# Fitting a helical minibinder to a Vibrio lysozyme inhibitor domain protein

The target was a C-type lysozyme inhibitor domain-containing protein from Vibrio, possibly just one domain of it. The site was a surface of strands with an adjoining loop, mixing hydrophobic and charged side chains.

Target sequence: MKPYFLMFLPLTVAAYEPVMIACPVNEEVTVSWEVKEDSLIHKIDSNRSALQSNTYTITNKNLFGELKFQNQDGDRFTTGDIMWRENANYLYTRFAVLNGKGELMSAQVQELKNCTFD

The starting minibinder had 68 residues and met the target through its second and third helices.

Starting sequence: DPDLAKLARLIDKLLNAENIDEAFRRLDKVMKQIAKISEKTDDSELKKALYKISEAATDRAKEYVLQE

Structure prediction before any mutation:
Amino acid sequence: MKPYFLMFLPLTVAAYEPVMIACPVNEEVTVSWEVKEDSLIHKIDSNRSALQSNTYTITNKNLFGELKFQNQDGDRFTTGDIMWRENANYLYTRFAVLNGKGELMSAQVQELKNCTFD
Amino acid sequence: DPDLAKLARLIDKLLNAENIDEAFRRLDKVMKQIAKISEKTDDSELKKALYKISEAATDRAKEYVLQE
Repeated sequence: MKPYFLMFLPLTVAAYEPVMIACPVNEEVTVSWEVKEDSLIHKIDSNRSALQSNTYTITNKNLFGELKFQNQDGDRFTTGDIMWRENANYLYTRFAVLNGKGELMSAQVQELKNCTFD
Repeated sequence: DPDLAKLARLIDKLLNAENIDEAFRRLDKVMKQIAKISEKTDDSELKKALYKISEAATDRAKEYVLQE
């Protein structure tokens, strides 16, 4: 028996609702994501600097806490992936930046723990 | 090239991961090595290939989501 998936209740609707994820990086910095239907809003909130906020387009999203995103700003192409598990209180993300020639200019991965989910 | 050889070993470990947590931990190591190589090289075709490898490695790790 497929334990949770066989319950076709409105819970699948809740899986498609916006997800607010907030992860403390340290005492001064919190990183957050707002996952909407077609967009991802990434924010870095620090007590030392102005809020940084970037909006990305979601290009792939599934029911298991995983999505792919991108943004084109002139010749700068940013793409990435987010994977999260609410029951483990973790989030994993990758950012990659390409130039106009398609060359990888930077890549970052981040594992965040103690995340709160809406 | 020892940096590329290390990348190949890290990718092999990722391909043999047994669960999602292991897959993403191994993906982290793959991505750090890719970034290291990309920063050191002036080879444009290698930088393009490194992006494609980064995307493929990420897609592989994400396949574990459907299994767990």

Every structure and every change in binding described here came from a computational model, and none was measured. Each design was made from the best design so far and compared with it. All substitutions were in the binder.

## The strands and their edge

The first design made Ala35Val in helix 2, where alanine only grazed the target's Ala107. In summary, the predicted direction for binding was upward. Valine packed against Ala107, probably because its two extra carbons filled a gap that alanine left open. Ala35Val was carried forward.

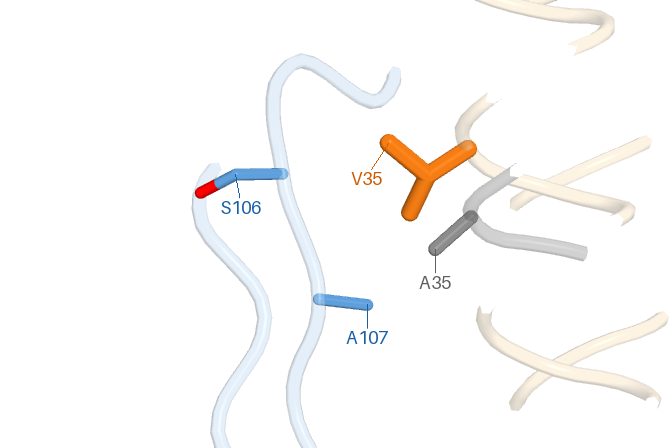
Ala35Val, with the old side chain in gray, the new one in orange, and target Ser106 and Ala107 in blue. The close-ups each come from a single predicted structure, whose polar contacts are dashed; the text follows the consensus of the predictions, so the two can differ.

Thr58Trp in helix 3 replaced a threonine that lay against the target's Asp81 and Arg94 and hydrogen-bonded to the arginine. Predicted binding improved greatly, and the substitution was kept. Tryptophan hydrogen-bonded to Asp81 and packed across target Asp81, Met83, Tyr92, Thr93 and Arg94. A broad ring with its own hydrogen-bond donor apparently suited this mixed surface. The gain came even though binder Phe24 lost contact with target Met83 and binder Asp59 lost its salt bridge to target Lys68. Asp59 also moved clear of the like-charged Asp81.

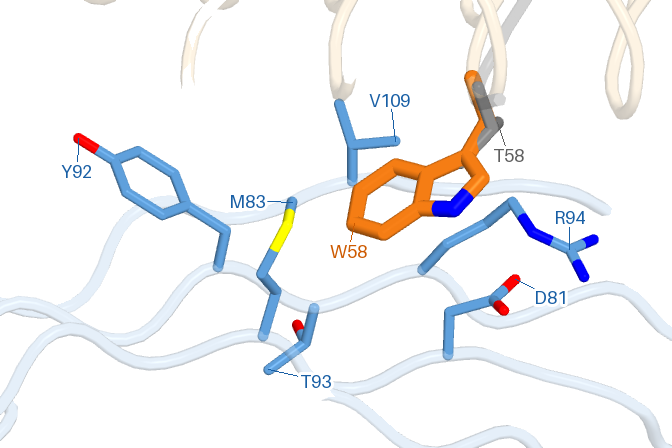
Thr58Trp with target Asp81, Met83, Tyr92, Thr93, Arg94 and Val109.

Asp28Glu lengthened a helix 2 residue that just reached the target's Val109. The variant's predicted affinity stayed about level with the best design so far. Glutamate did pack against Val109, but a charged side chain probably gained little from a nonpolar neighbor. Asp28 stayed.

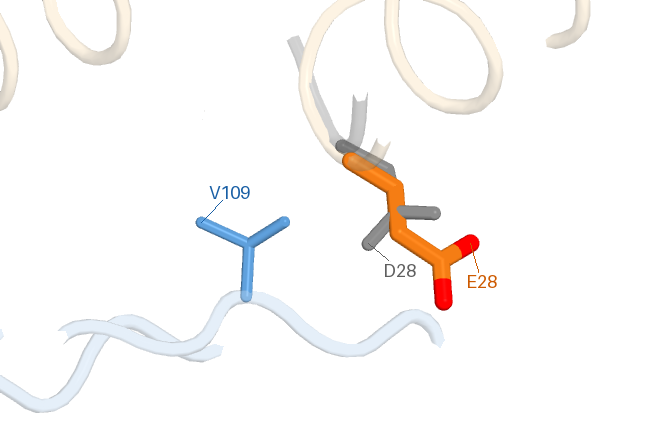
Asp28Glu beside target Val109.

Ser38Tyr replaced a helix 2 serine that hydrogen-bonded to the backbone of the target's Leu104. As I read the prediction, this was a large loss for binding. Tyrosine rested on target Leu104 and Met105, but the hydrogen bond was gone. Its hydroxyl presumably sat too far from the helix to do serine's job.

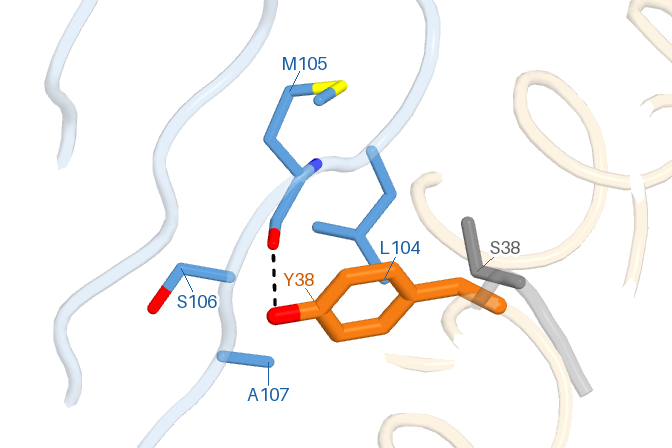
Ser38Tyr with target Leu104, Met105, Ser106 and Ala107.

## The Glu103 loop and the hydrophobic surface

The next design combined Phe24Leu in helix 2 with Lys48Glu and Tyr51Val in helix 3. Phe24 had contacted target Tyr92, Lys48 target Glu103, and Tyr51 target Thr79, Ala96, Leu98 and Leu104. The computed direction for binding was steeply downward. The binder took a different pose, with Leu24 brushing target Arg85, Glu48 on target Leu104, and Val51 on target Ala107 and Val109. Shrinking two aromatics and placing an acid near Glu103 could each have hurt, but this design could not separate them.

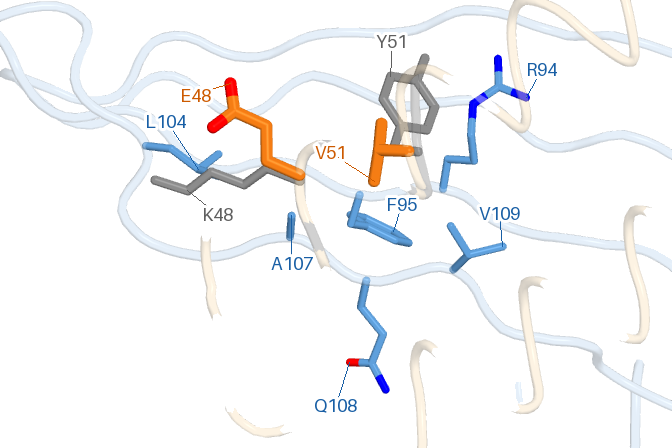
Tyr51Val and Lys48Glu, with the old binder laid onto the new pose, near target Arg94, Leu104, Ala107 and Val109.

Lys47Phe changed a helix 3 lysine that lay against the target's Glu103 and shared a backbone-to-backbone hydrogen bond with its Leu104. Modelled binding deteriorated. The binder sat differently, and phenylalanine only skimmed target Ala107. Although phenylalanine has the same backbone groups, the flexible, positive lysine may have helped hold them against this acidic loop.

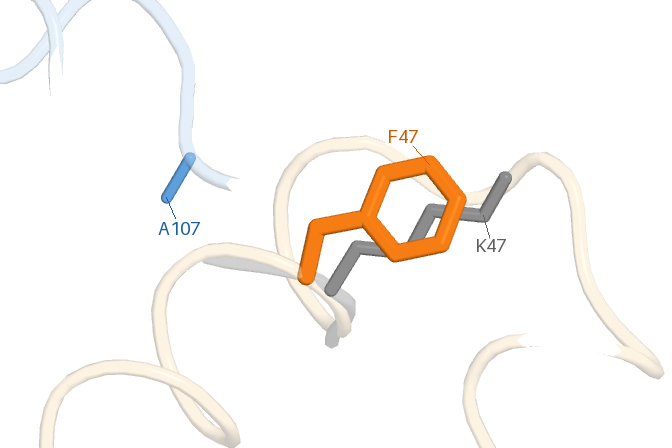
Lys47Phe near target Ala107, with the old binder laid onto the new pose.

Ile34Leu in helix 2 came together with Ser44Ala and Glu55Pro in helix 3. Ile34 had lightly touched target Leu104, Ser44 had hydrogen-bonded to target Glu103, and Glu55 had grazed target Lys68 and Arg94. The variant's expected affinity sank far below the best design so far. The model could not place the binder reliably, so there were no new contacts to interpret. Proline within a helix was an obvious suspect, as was the missing serine hydroxyl, but neither was isolated.

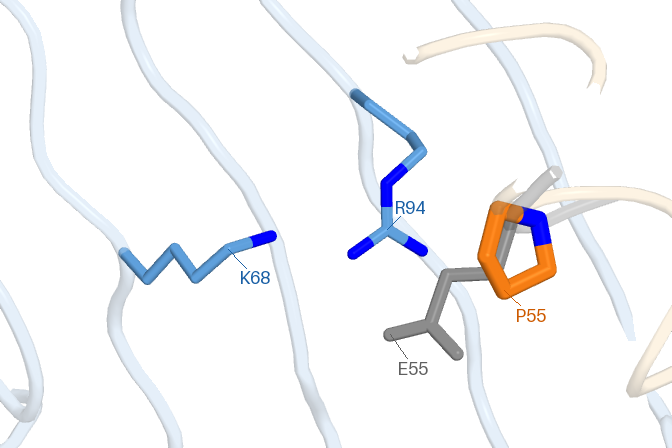
Glu55Pro near target Lys68 and Arg94, with the variant laid onto the earlier design's pose.

Ser44Tyr changed only the serine that hydrogen-bonded to the target's Glu103. To my eye, the prediction made this a loss for binding. The pose changed, and tyrosine found no consistent partner on the target. As at binder position 38, a hydroxyl on a long, rigid side chain seemed a poor stand-in for one close to the backbone.

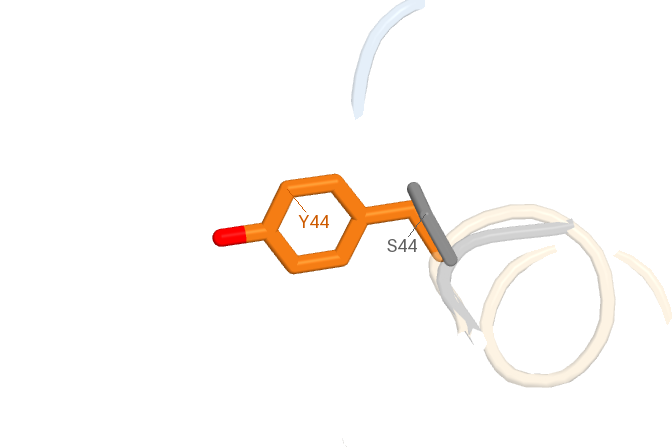
Ser44Tyr, with the old binder laid onto the new pose and no target residue close enough to draw.

Met31Ile put a branched side chain in helix 2, where methionine rested on the target's Val109. The net predicted effect on binding was essentially none. Isoleucine contacted target Ala107, Gln108 and Val109, while binder Val35 lost its contact with target Ser106. Those changes may have cancelled, and Met31 stayed.

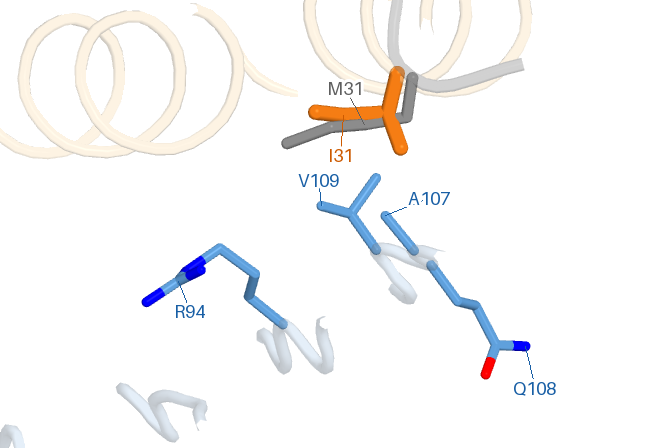
Met31Ile with target Arg94, Ala107, Gln108 and Val109.

Phe24Leu was then tried alone, removing the ring that lay against the target's Tyr92. Predicted binding deteriorated sharply. Leucine still packed against Tyr92, so the contacts did not explain the size of the drop, though a flat aromatic ring may have fitted better. This substitution could thus have accounted for much of the loss when it appeared with Lys48Glu and Tyr51Val.

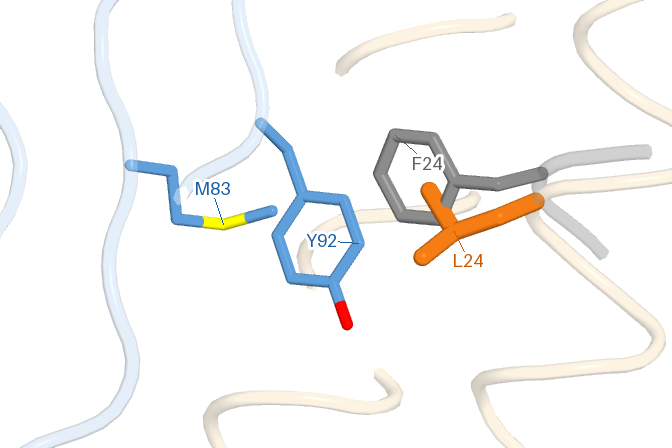
Phe24Leu with target Met83 and Tyr92.

Lys48Trp replaced the other lysine resting on the target's Glu103. The variant's modelled affinity fell below the best design so far. The binder adopted another pose, with tryptophan against target Leu104. A positive side chain near the acidic loop was probably worth more than added hydrophobic surface.

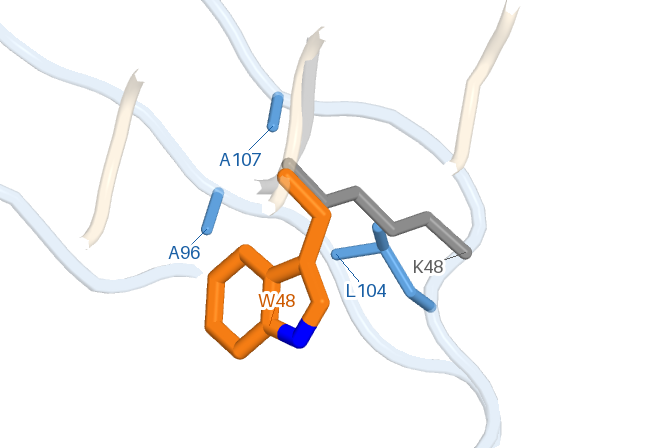
Lys48Trp near target Ala96, Leu104 and Ala107, with the old binder laid onto the new pose.

## The Glu66 and Lys68 patch, and the periphery

One design combined Asp21His, Lys47Val and Lys62Pro. Asp21 in helix 2 had sat near the like-charged target Glu111, and Lys47 had held target Glu103 and Leu104. Lys62 in helix 3 had packed against target Glu66 and Met83, forming a salt bridge with Glu66 while lying near target Lys68. Binding, as computed, headed far downward.

The pose shifted, leaving His21 and Pro62 without stable contacts and Val47 on target Ala107. Binder Met31 and Val35 lost their packing, although Asp59 regained its salt bridge to target Lys68. Proline may have distorted the helix, but the blame could not be assigned to one substitution.

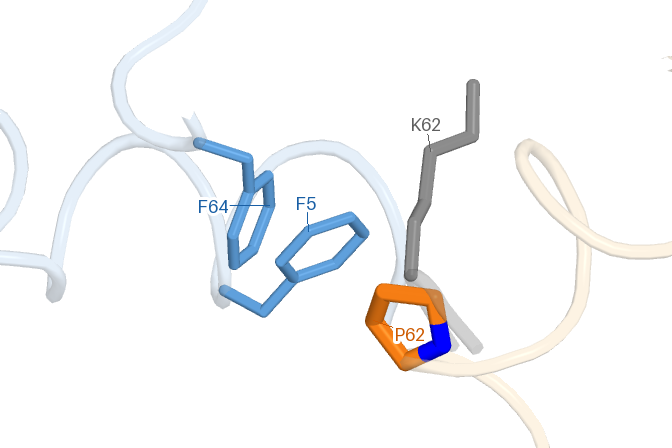
Lys62Pro near target Phe5 and Phe64, with the old binder laid onto the new pose.

Asp59Glu extended a helix 3 residue that had no consistent target contact in the best design so far. Predicted binding held steady, and Asp59 stayed. Glutamate formed a salt bridge with target Lys68 but also approached target Asp81, so attraction and repulsion plausibly offset each other.

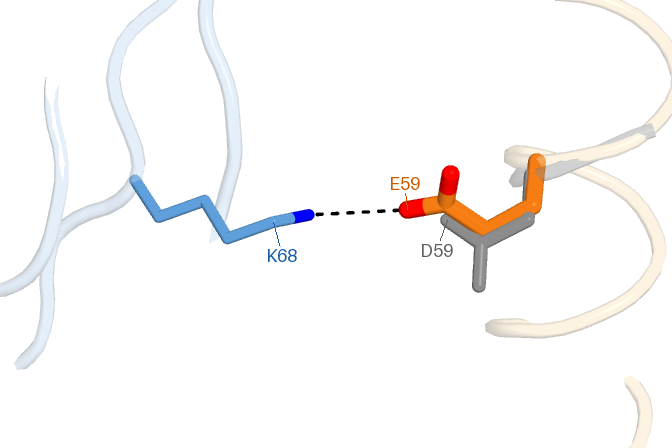
Asp59Glu beside target Lys68.

Lys62His replaced the lysine that paired with the target's Glu66 and leaned on its Met83. The variant's expected affinity dropped below the best design so far. Histidine touched both residues, but offered Glu66 a hydrogen bond in place of the salt bridge. Binder Phe24 gained contact with Met83, while binder Val65 lost target Arg85. Histidine is shorter and mostly neutral, so the missing charge pair was a likely cause.

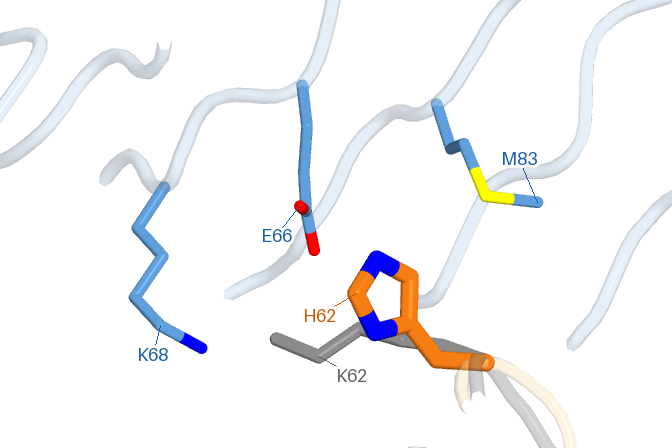
Lys62His with target Glu66, Lys68 and Met83.

Leu66Gln, near the end of helix 3, changed a leucine that only brushed the target's Glu66 and Arg85. I read this as a predicted non-event for binding. Glutamine made no lasting target contact, and binder Phe24 picked up target Met83. Position 66 seemed to contribute little, and leucine stayed.

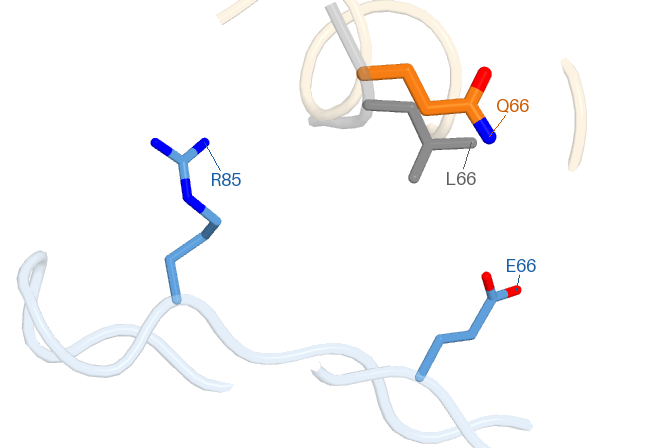
Leu66Gln with target Glu66 and Arg85.

Leu15Ala trimmed a helix 1 residue that had no regular contact with the target. In short, predicted binding moved in neither direction. Alanine did not engage the target either, as expected for a position away from the interface. This design was not adopted.

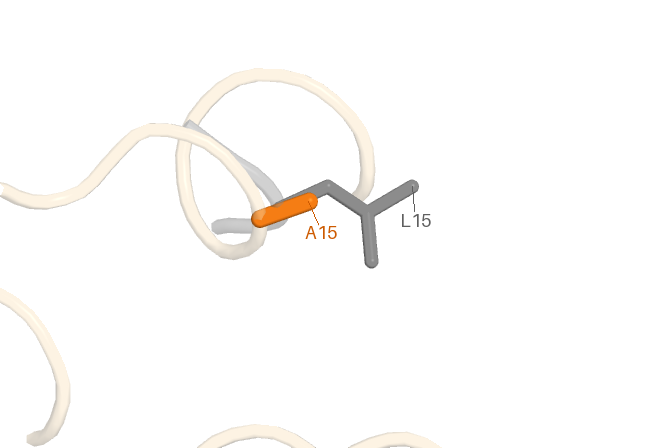
Leu15Ala, with no target residue close enough to draw.

## The loop side and the Tyr92 side

Met31Ala, Val35Glu and Lys47Phe were made together. Met31 had rested on target Val109, Val35 on target Ser106 and Ala107, and Lys47 on the target's loop at Glu103 and Leu104. Computed binding deteriorated severely, and no trustworthy pose emerged. Lys47Phe had already been unfavorable alone. Shortening one hydrophobic contact and charging another probably added to the damage.

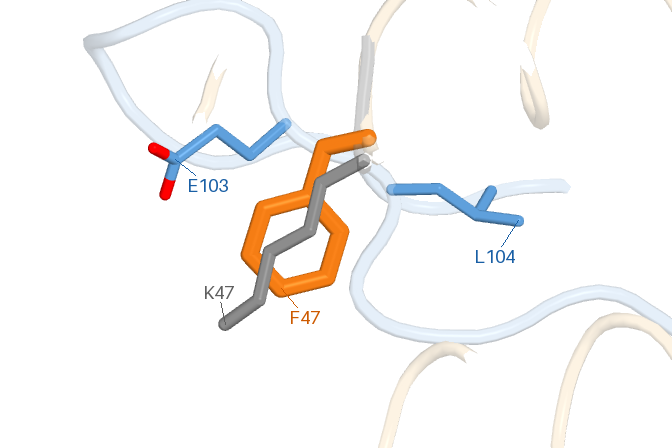
Lys47Phe near target Glu103 and Leu104, with the variant laid onto the earlier design's pose.

Lys48Ala cut a lysine lying against the target's Glu103 back to a methyl group. The variant's predicted affinity fell far below the best design so far. The pose changed and alanine met target Leu104, as glutamate and tryptophan had at this position. Since both small and large replacements fared poorly, losing lysine was a likelier explanation than crowding.

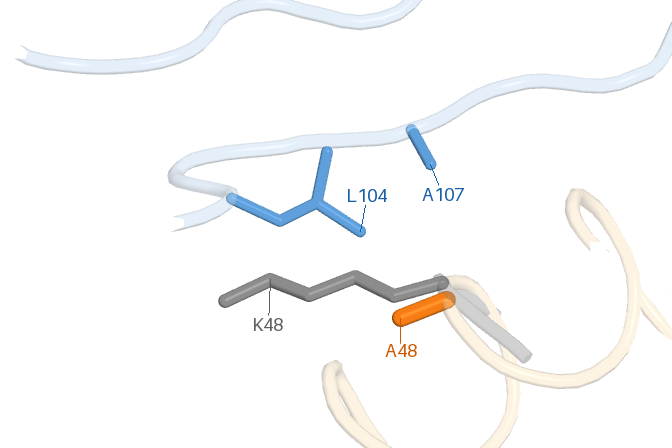
Lys48Ala near target Leu104 and Ala107, with the old binder laid onto the new pose.

Leu15Ala returned alongside Ile20Arg in helix 2 and Ala61Phe in helix 3. Ile20 had packed against the target's Tyr92, while Leu15 and Ala61 had no consistent target contacts. The way I saw it, this was a predicted gain for binding, and all three substitutions were kept.

Arg20 lay against target Tyr90 and Tyr92, hydrogen-bonded to Tyr92 and formed a salt bridge with target Glu111. Phe61 packed against target Met83 and Tyr92, while Ala15 remained out of contact. Because Leu15Ala alone had changed little, the gain probably came from Arg20, Phe61 or both.

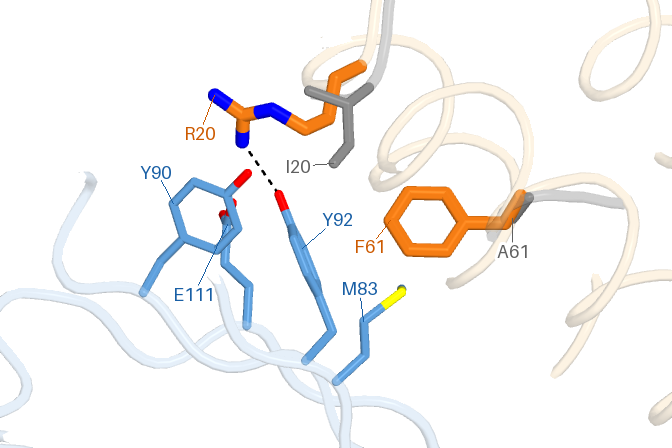
Ile20Arg and Ala61Phe with target Met83, Tyr90, Tyr92 and Glu111.

## The interface as a whole

The best design overall carried Leu15Ala, Ile20Arg, Ala35Val, Thr58Trp and Ala61Phe. It was predicted to bind far better than the start, with a confidently modelled interface.

Final sequence: DPDLAKLARLIDKLANAENRDEAFRRLDKVMKQIVKISEKTDDSELKKALYKISEAAWDRFKEYVLQE

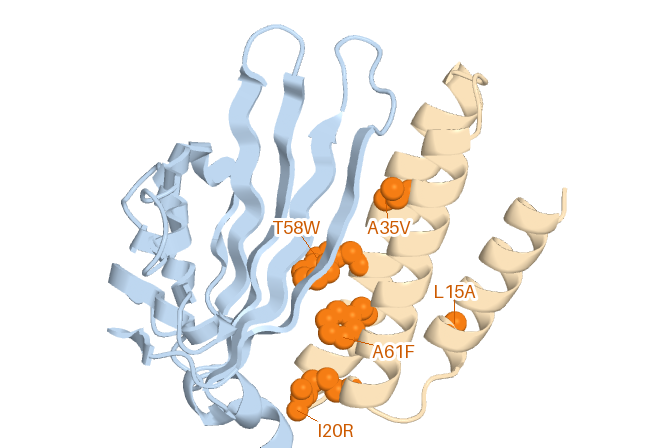
The final complex, with the target in pale blue, the binder in pale orange, and side chains that differ from the start as orange spheres.

On the strands, the predictions favored aromatic and hydrophobic coverage. The clearest cases were binder Trp58, spanning target Met83, Tyr92 and Arg94 while hydrogen-bonding to Asp81, and binder Phe24 against Tyr92. Valine suited binder position 35 beside target Ala107, and either methionine or isoleucine served at position 31 against target Val109. Binder Tyr51, Phe61 and Arg20 also packed well, though they were changed only in combinations.

At the target's Glu103 and Leu104 loop, the predictions favored keeping small hydrogen-bonding serines at binder positions 38 and 44 and lysines at 47 and 48. They also favored lysine at binder position 62, paired with target Glu66.

The predictions argued against bulky aromatics at those loop-facing positions, against shortening Lys48 or replacing Phe24 with leucine, and, less directly, against proline in helix 3. Substitutions at binder positions 15, 28, 59 and 66 made little difference. The favored binder covered more of the strands while keeping its polar contacts with the loop intact.